# Editing a minibinder against a response regulator transcription factor

The target is a response regulator transcription factor from the Terrabacteria group, or possibly one domain of it.

Target sequence: MMPQVFPELTDREREILNLIAQGYNNSDIAHRLVLSLKTVANHVSNIFSKLQVADRAQAIIRAREAGLGKE

Starting minibinder: SGNLSENEAADIFNDRAVKIAKKLGVSTKDLFEEFKFVDNDLEEIYNVAVKVVKKYAKSEKEAKKYLKLLEEIAKELEKEMQ

Here is the predicted structure of the unmutated complex.
């Protein structure tokens, strides 16, 4: 079985990180997944904490290096 | 299966409720308007999903079908929660 990228993330968190890596902002993610902005913001905060990154740019870099963000 | 957090169960249920609403013909835009202020909480999402099914179902038979499905999904997720 191939290991999942970022196994510390939940399936939803990984889905959101993939959208972040594609360049979607929080409003776009909320509309796309039918979630409140508050819920998306909380997931993004948890993602950054679990990845130990300081900002969105670092998260995008880390995710794309792992193969996320591909169309 | 096993040990779902409350947040994980809410995420799974939200995805299932959205899929059900789309089968009723509800647009993503209209769904977002219904869900945009709901906390990521199984019970709160369930209550909005029930409201959406009742609002958009085209017959009483269709409403009963999807209300039963929502209930079954919620019960399954509650069994897997911590």
């Amino acid at each position: 079985m191939m290991p999942q990228v970022f196994p510390e993330l939940t399936d939803r968190e990984r889905e959101i990180l993939n959208l972040i890596a594609q360049g979607y902002n929080n409003s776009d993610i909320a509309h796309r997944l039918v979630l409140s902005l508050k819920t998306v913001a909380n997931h993004v905060s948890n993602i950054f904490s679990k990845l130990q990154v300081a900002d969105r740019a670092q998260a995008i870099i880390r995710a794309r290096e792992a193969g996320l963000g591909k169309e | 299966s096993g040990n779902l957090s409350e947040n994980e169960a809410a995420d799974i249920f939200n995805d299932r409720a959205v899929k059900i609403a789309k089968k009723l013909g509800v647009s993503t835009k209209d769904l977002f308007e219904e869900f945009k202020f709901v906390d990521n909480d199984l019970e709160e999402i369930y209550n909005v999903a029930v409201k959406v099914v009742k609002k958009y179902a085209k017959s009483e038979k269709e409403a009963k079908k999807y209300l039963k499905l929502l209930e079954e999904i919620a019960k399954e997720l509650e069994k897997e929660m911590q």

The complexes of target and binder are computer models, and every binding outcome is a prediction drawn from them, not a measurement.

## Candidate 1: N to T at position 40

Editing N to T at position 40 of the starting binder, our initial working design, is predicted to be severely damaging. The binder's N40 lies in a loop and rests against the target's T39, while the threonine version yields no reliable model of the complex.

Both side chains are polar, but threonine branches right beside the backbone, which may disturb the loop's shape or its fit to the target. The working design keeps N40.

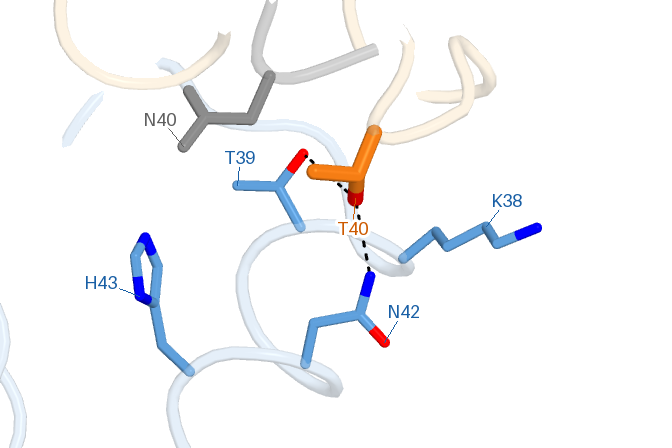
N to T at binder position 40, with the old side chain in gray, the new one in orange and target residues K38, T39, N42 and H43 in blue. Dashes in these pictures mark polar contacts in a single prediction; the text counts only contacts that most of the models share.

## Candidate 2: F to L at position 35

The edit F to L at position 35 is predicted to be damaging. In the binder's second helix, F35 lies against the target's V34. Leucine keeps that contact and also reaches the target's L35.

Elsewhere, binder D15 gains a salt bridge to target R12, binder F32 meets target L37, and binder K36 forms a backbone-to-backbone hydrogen bond with that same leucine. Binder E8 loses touch with target T10. These mostly added contacts do not explain the decline, though an aromatic ring may simply fit here better than a branched side chain. F35 stays.

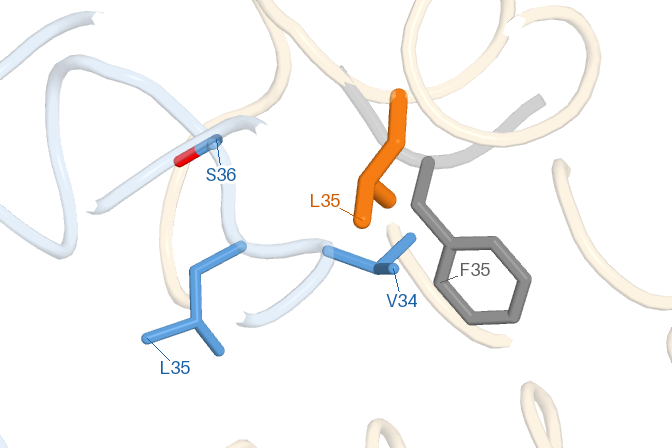
F to L at binder position 35, beside target residues V34, L35 and S36.

## Candidate 3: F to Q at position 32

Changing F to Q at position 32 is predicted to be highly damaging. The binder's F32, also in the second helix, covers the target's A30 and H31. With glutamine, the binder cannot be placed with confidence. A flexible, polar amide is probably a poor substitute for the ring's broad nonpolar face, and the edit is dropped.

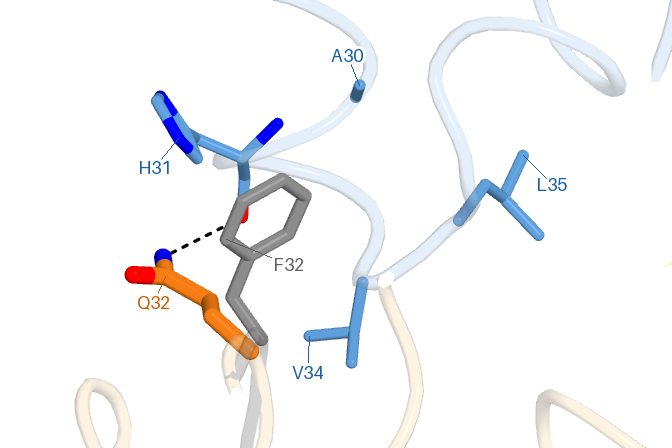
F to Q at binder position 32, with target residues A30, H31, V34 and L35.

## Candidate 4: V to I at position 38

For V to I at position 38, the predicted effect is damaging. The binder's loop residue V38 only grazes the target's S36 and T39. With isoleucine, a backbone hydrogen bond to target S36 appears, but binder N14 loses its contact with target L35.

The extra bulk may shift the binder enough to loosen packing elsewhere, so it pays to look beyond the edited residue. The working design retains valine.

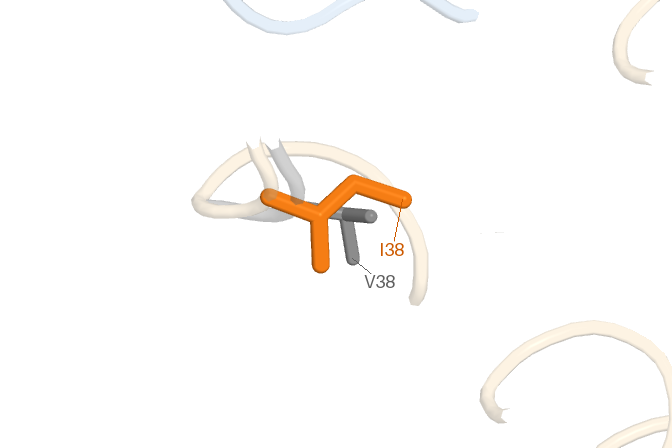
V to I at binder position 38, with no target residue near enough to be drawn.

## Candidate 5: K to T at position 36

This candidate carries K to T at position 36, which is predicted to be strongly damaging. The binder's K36, in the second helix, merely brushes the target's S36 and L37, yet the edited binder has no dependable bound arrangement.

Such light contacts do not account for so large an effect. Threonine is less favorable in helices than lysine, so a change in local backbone shape is one possibility. K36 remains.

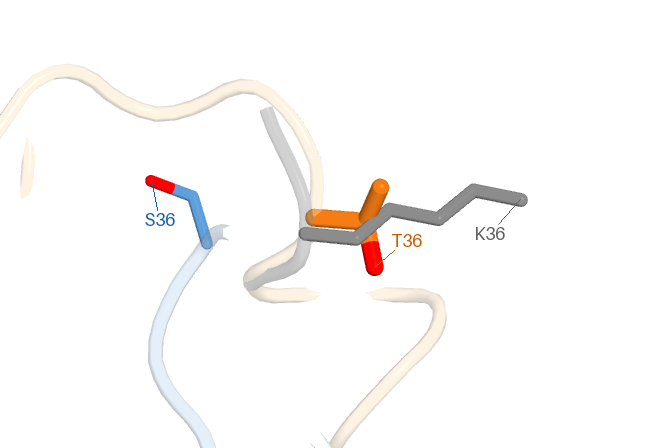
K to T at binder position 36, near target residue S36.

## Candidate 6: E to D at position 8

The edit E to D at position 8 is predicted to be tolerated, with essentially no change in outcome. The binder's E8 sits in the first helix against the target's T10, and aspartate preserves that contact. It carries the same negative charge on a shorter side chain, suggesting that glutamate's full reach is unnecessary. With nothing gained, the working design keeps E8.

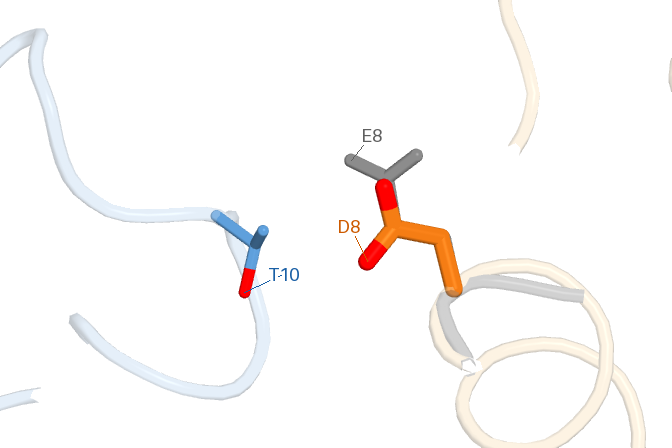
E to D at binder position 8, next to target residue T10.

## Candidate 7: F to L at position 37

A severely damaging effect is predicted for F to L at position 37. The binder's F37 belongs to a loop and makes only glancing contact with the target's S36. Once it becomes leucine, the modeled placement of the binder is uncertain.

The interface contacts offer little explanation. The ring might instead support the binder's own structure and so position its neighbors. F37 is retained.

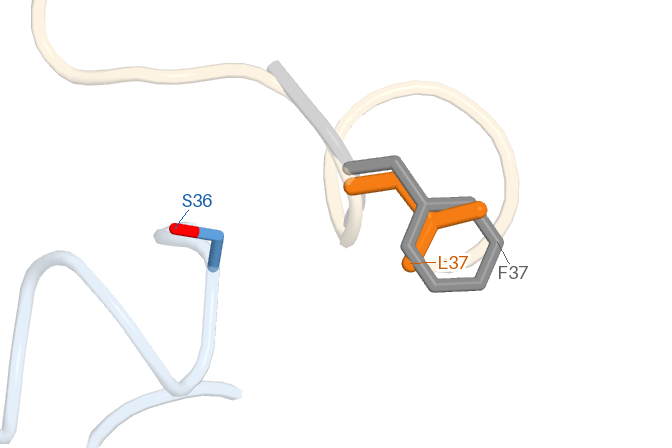
F to L at binder position 37, alongside target residue S36.

## Candidate 8: N to W at position 14

Editing N to W at position 14 is predicted to be very damaging. From the first helix, the binder's N14 hydrogen-bonds to the backbone of the target's V34 and nestles against the target's L35. Tryptophan gives no trustworthy complex.

A hydrogen bond to backbone requires a particular distance and angle, and the large fused rings may not fit while meeting those demands. The working design is unchanged.

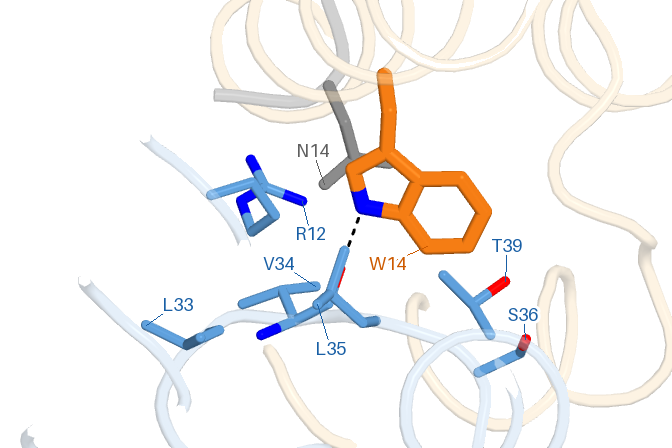
N to W at binder position 14, among target residues R12, L33, V34, L35, S36 and T39.

## Candidate 9: L to I at position 31

With L to I at position 31, the prediction is strongly damaging. The binder's L31 extends from the second helix to press against the target's V34, whereas the isoleucine version finds no convincing placement.

These residues are isomers, so size and hydrophobicity hardly change. Moving the branch closer to the backbone may spoil the fit against the target or within the binder. Leucine stays in the working design.

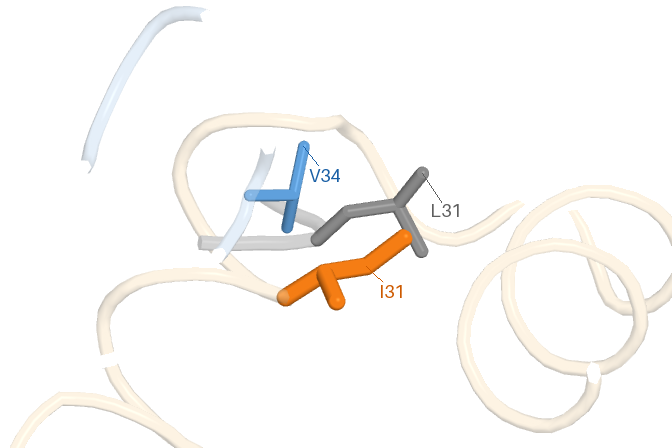
L to I at binder position 31, beside target residue V34.

## Candidate 10: N to D at position 14

The edit N to D at position 14 is predicted to be severely damaging. The binder's N14 bonds to the backbone of target V34 and touches target L35, but with aspartate the complex is too uncertain to assign contacts.

Aspartate has nearly the same shape, yet it is charged and normally cannot donate a side-chain hydrogen bond. Taken with the tryptophan result, this suggests a need for a donor of modest size. The edit is not carried forward.

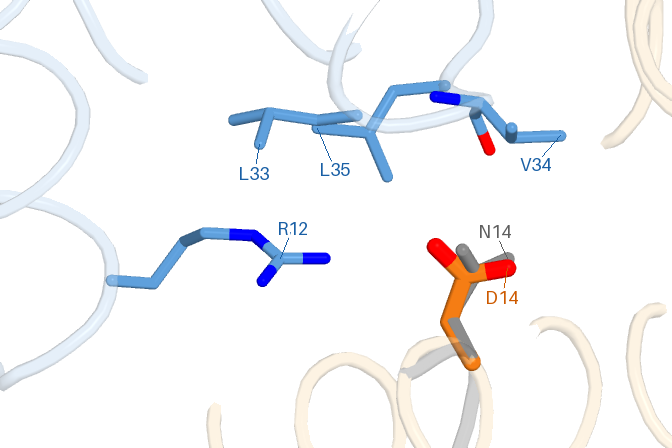
N to D at binder position 14, with the variant overlaid on the earlier design's pose near target residues R12, L33, V34 and L35.

## Candidate 11: D to V at position 11

Changing D to V at position 11 is predicted to be highly damaging. The binder's D11, in the first helix, lies against the target's R12, forms a salt bridge with it and hydrogen-bonds to the target's H43. No reliable bound model emerges with valine. Its nonpolar side chain can supply neither polar interaction, which probably explains the loss. The working design keeps D11.

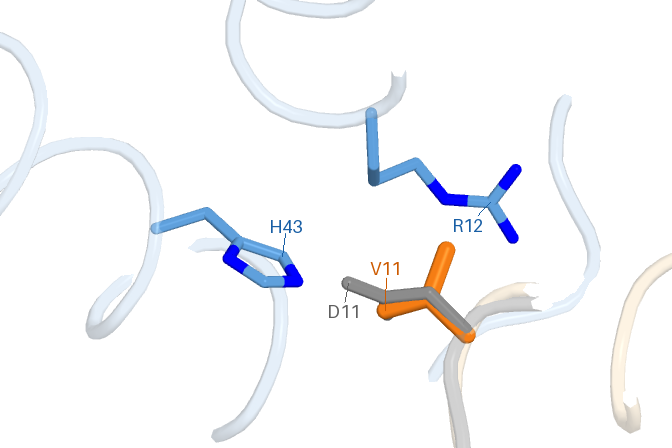
D to V at binder position 11, with the variant superimposed on the earlier design's pose beside target residues R12 and H43.

## Candidate 12: F to M at position 32

A very damaging outcome is predicted for F to M at position 32. Where the binder's F32 rests on the target's A30 and H31, methionine leaves the whole docking arrangement in doubt.

Methionine preserves the nonpolar character that glutamine removes, so hydrophobicity alone appears insufficient. The flat, rigid shape of the ring may be what suits this patch. F32 stays.

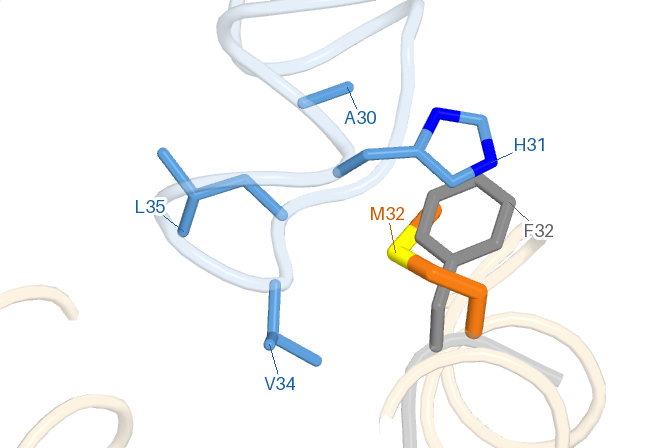
F to M at binder position 32, near target residues A30, H31, V34 and L35.

## Candidate 13: F to Y at position 35

The edit F to Y at position 35 is predicted to be advantageous. Tyrosine lies against the target's V34 as phenylalanine does, while binder N14 loses its contact with target L35.

The contacts do not reveal the source of the gain. Since leucine fares worse here, the position seems to prefer an aromatic ring, and the added hydroxyl might suit a partly exposed location. This candidate becomes the working design, and Y35 is carried forward.

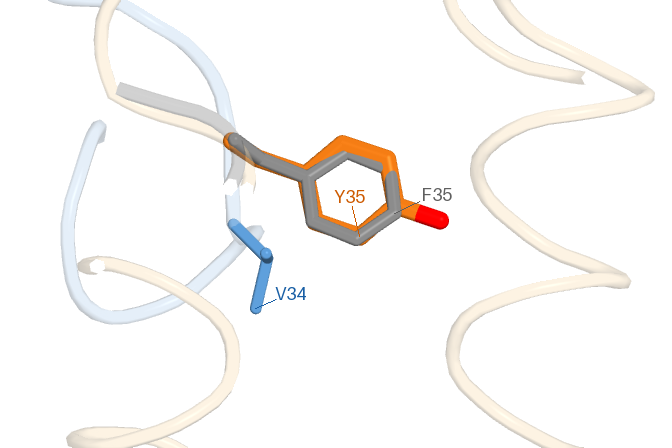
F to Y at binder position 35, next to target residue V34.

## Candidate 14: D to S at position 11

Editing D to S at position 11 is predicted to be strongly damaging. The binder's D11 pairs with the target's R12 and hydrogen-bonds to the target's H43, whereas the serine version cannot be positioned reliably.

Serine can form hydrogen bonds, but it is shorter and uncharged. Together with the valine result, this points to a need for aspartate's charge, its reach or both. The working design retains D11 alongside Y35.

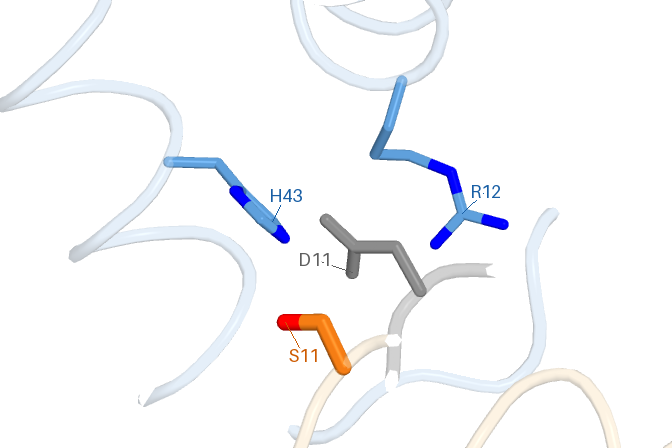
D to S at binder position 11, with target residues R12 and H43.

## Candidate 15: F to L at position 32

For F to L at position 32, the predicted effect is severely damaging. The contact of binder F32 with target A30 and H31 gives way to a complex with no well-defined arrangement. Leucine, methionine and glutamine differ in branching and polarity, but all lack a ring, which strengthens the inference that a broad aromatic face matters. The edit is discarded.

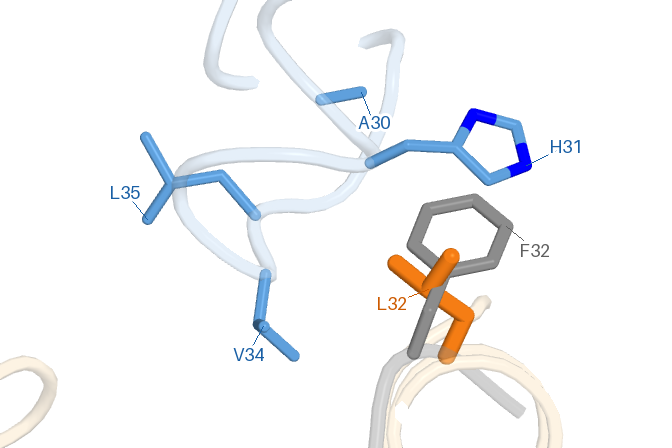
F to L at binder position 32, alongside target residues A30, H31, V34 and L35.

## Candidate 16: N to H at position 14

Changing N to H at position 14 is predicted to be advantageous. In the working design, N14 hydrogen-bonds to the backbone of the target's V34 but no longer rests against the target's L35. Histidine keeps the hydrogen bond and packs against both of these target residues.

Its compact ring can donate a hydrogen bond, unlike aspartate, and offers more surface than asparagine without the bulk of tryptophan. That balance plausibly explains the gain, although histidine is tried only with Y35 present and the other replacements only with F35. H14 joins the working design.

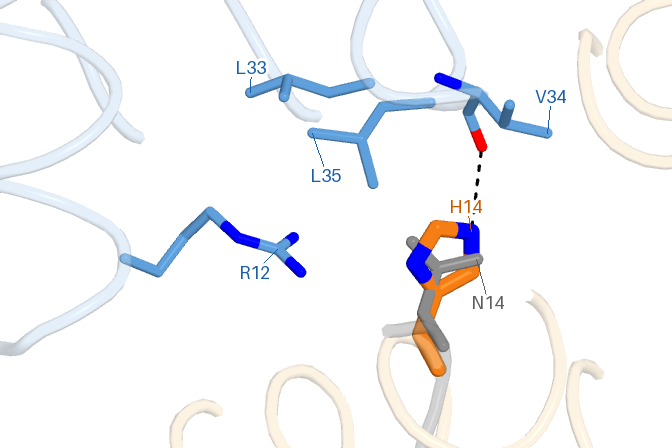
N to H at binder position 14, among target residues R12, L33, V34 and L35.

## The resulting design

The best design overall is candidate 16, which combines F to Y at position 35 with N to H at position 14. It is predicted to be far better than the starting binder, and its interface is modeled with confidence.

Final sequence: SGNLSENEAADIFHDRAVKIAKKLGVSTKDLFEEYKFVDNDLEEIYNVAVKVVKKYAKSEKEAKKYLKLLEEIAKELEKEMQ

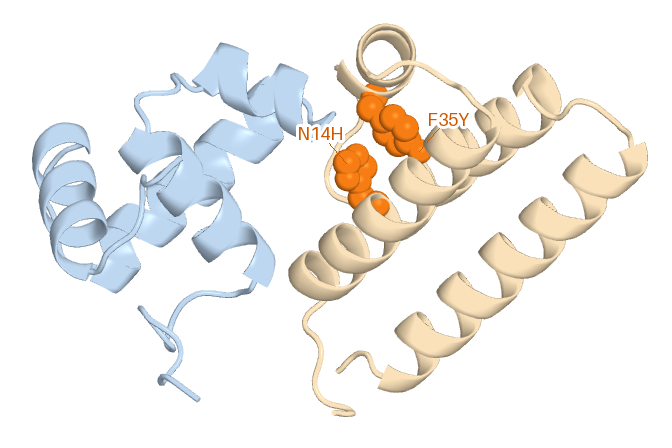
The whole final complex, with the target in pale blue, the binder in pale orange and the edited side chains H14 and Y35 as orange spheres.

## What this target wants from a binder

The predictions favor close packing around the target's loop residue V34, supplied by the binder's H14, V18, L31 and Y35. Position 14 does best with a compact hydrogen-bond donor that also packs, and poorly with an acid or a very large ring. Position 31 favors leucine over isoleucine, and position 35 favors an aromatic, with tyrosine the best of those tried. Against the target's A30 and H31, binder position 32 favors phenylalanine over every nonaromatic replacement tried.

Among the polar contacts, the models favor aspartate at binder position 11, facing the target's R12 and H43, while either acidic residue serves at position 8 against the target's T10. In the binder's loop, V38 makes a backbone hydrogen bond to target S36, D39 forms a salt bridge with target K38, and N40 rests on target T39. Binder V18 and D39 are never edited, so their roles are inferred from contacts alone.

The predictions also argue against threonine at binder position 36 or 40, leucine at 37 and isoleucine at 38. Residues that scarcely touch this target can still be sensitive to editing, and extra contacts do not guarantee better predicted binding. The favored edits preserve an existing interaction with the target's V34 while modestly enlarging the side chain that makes it.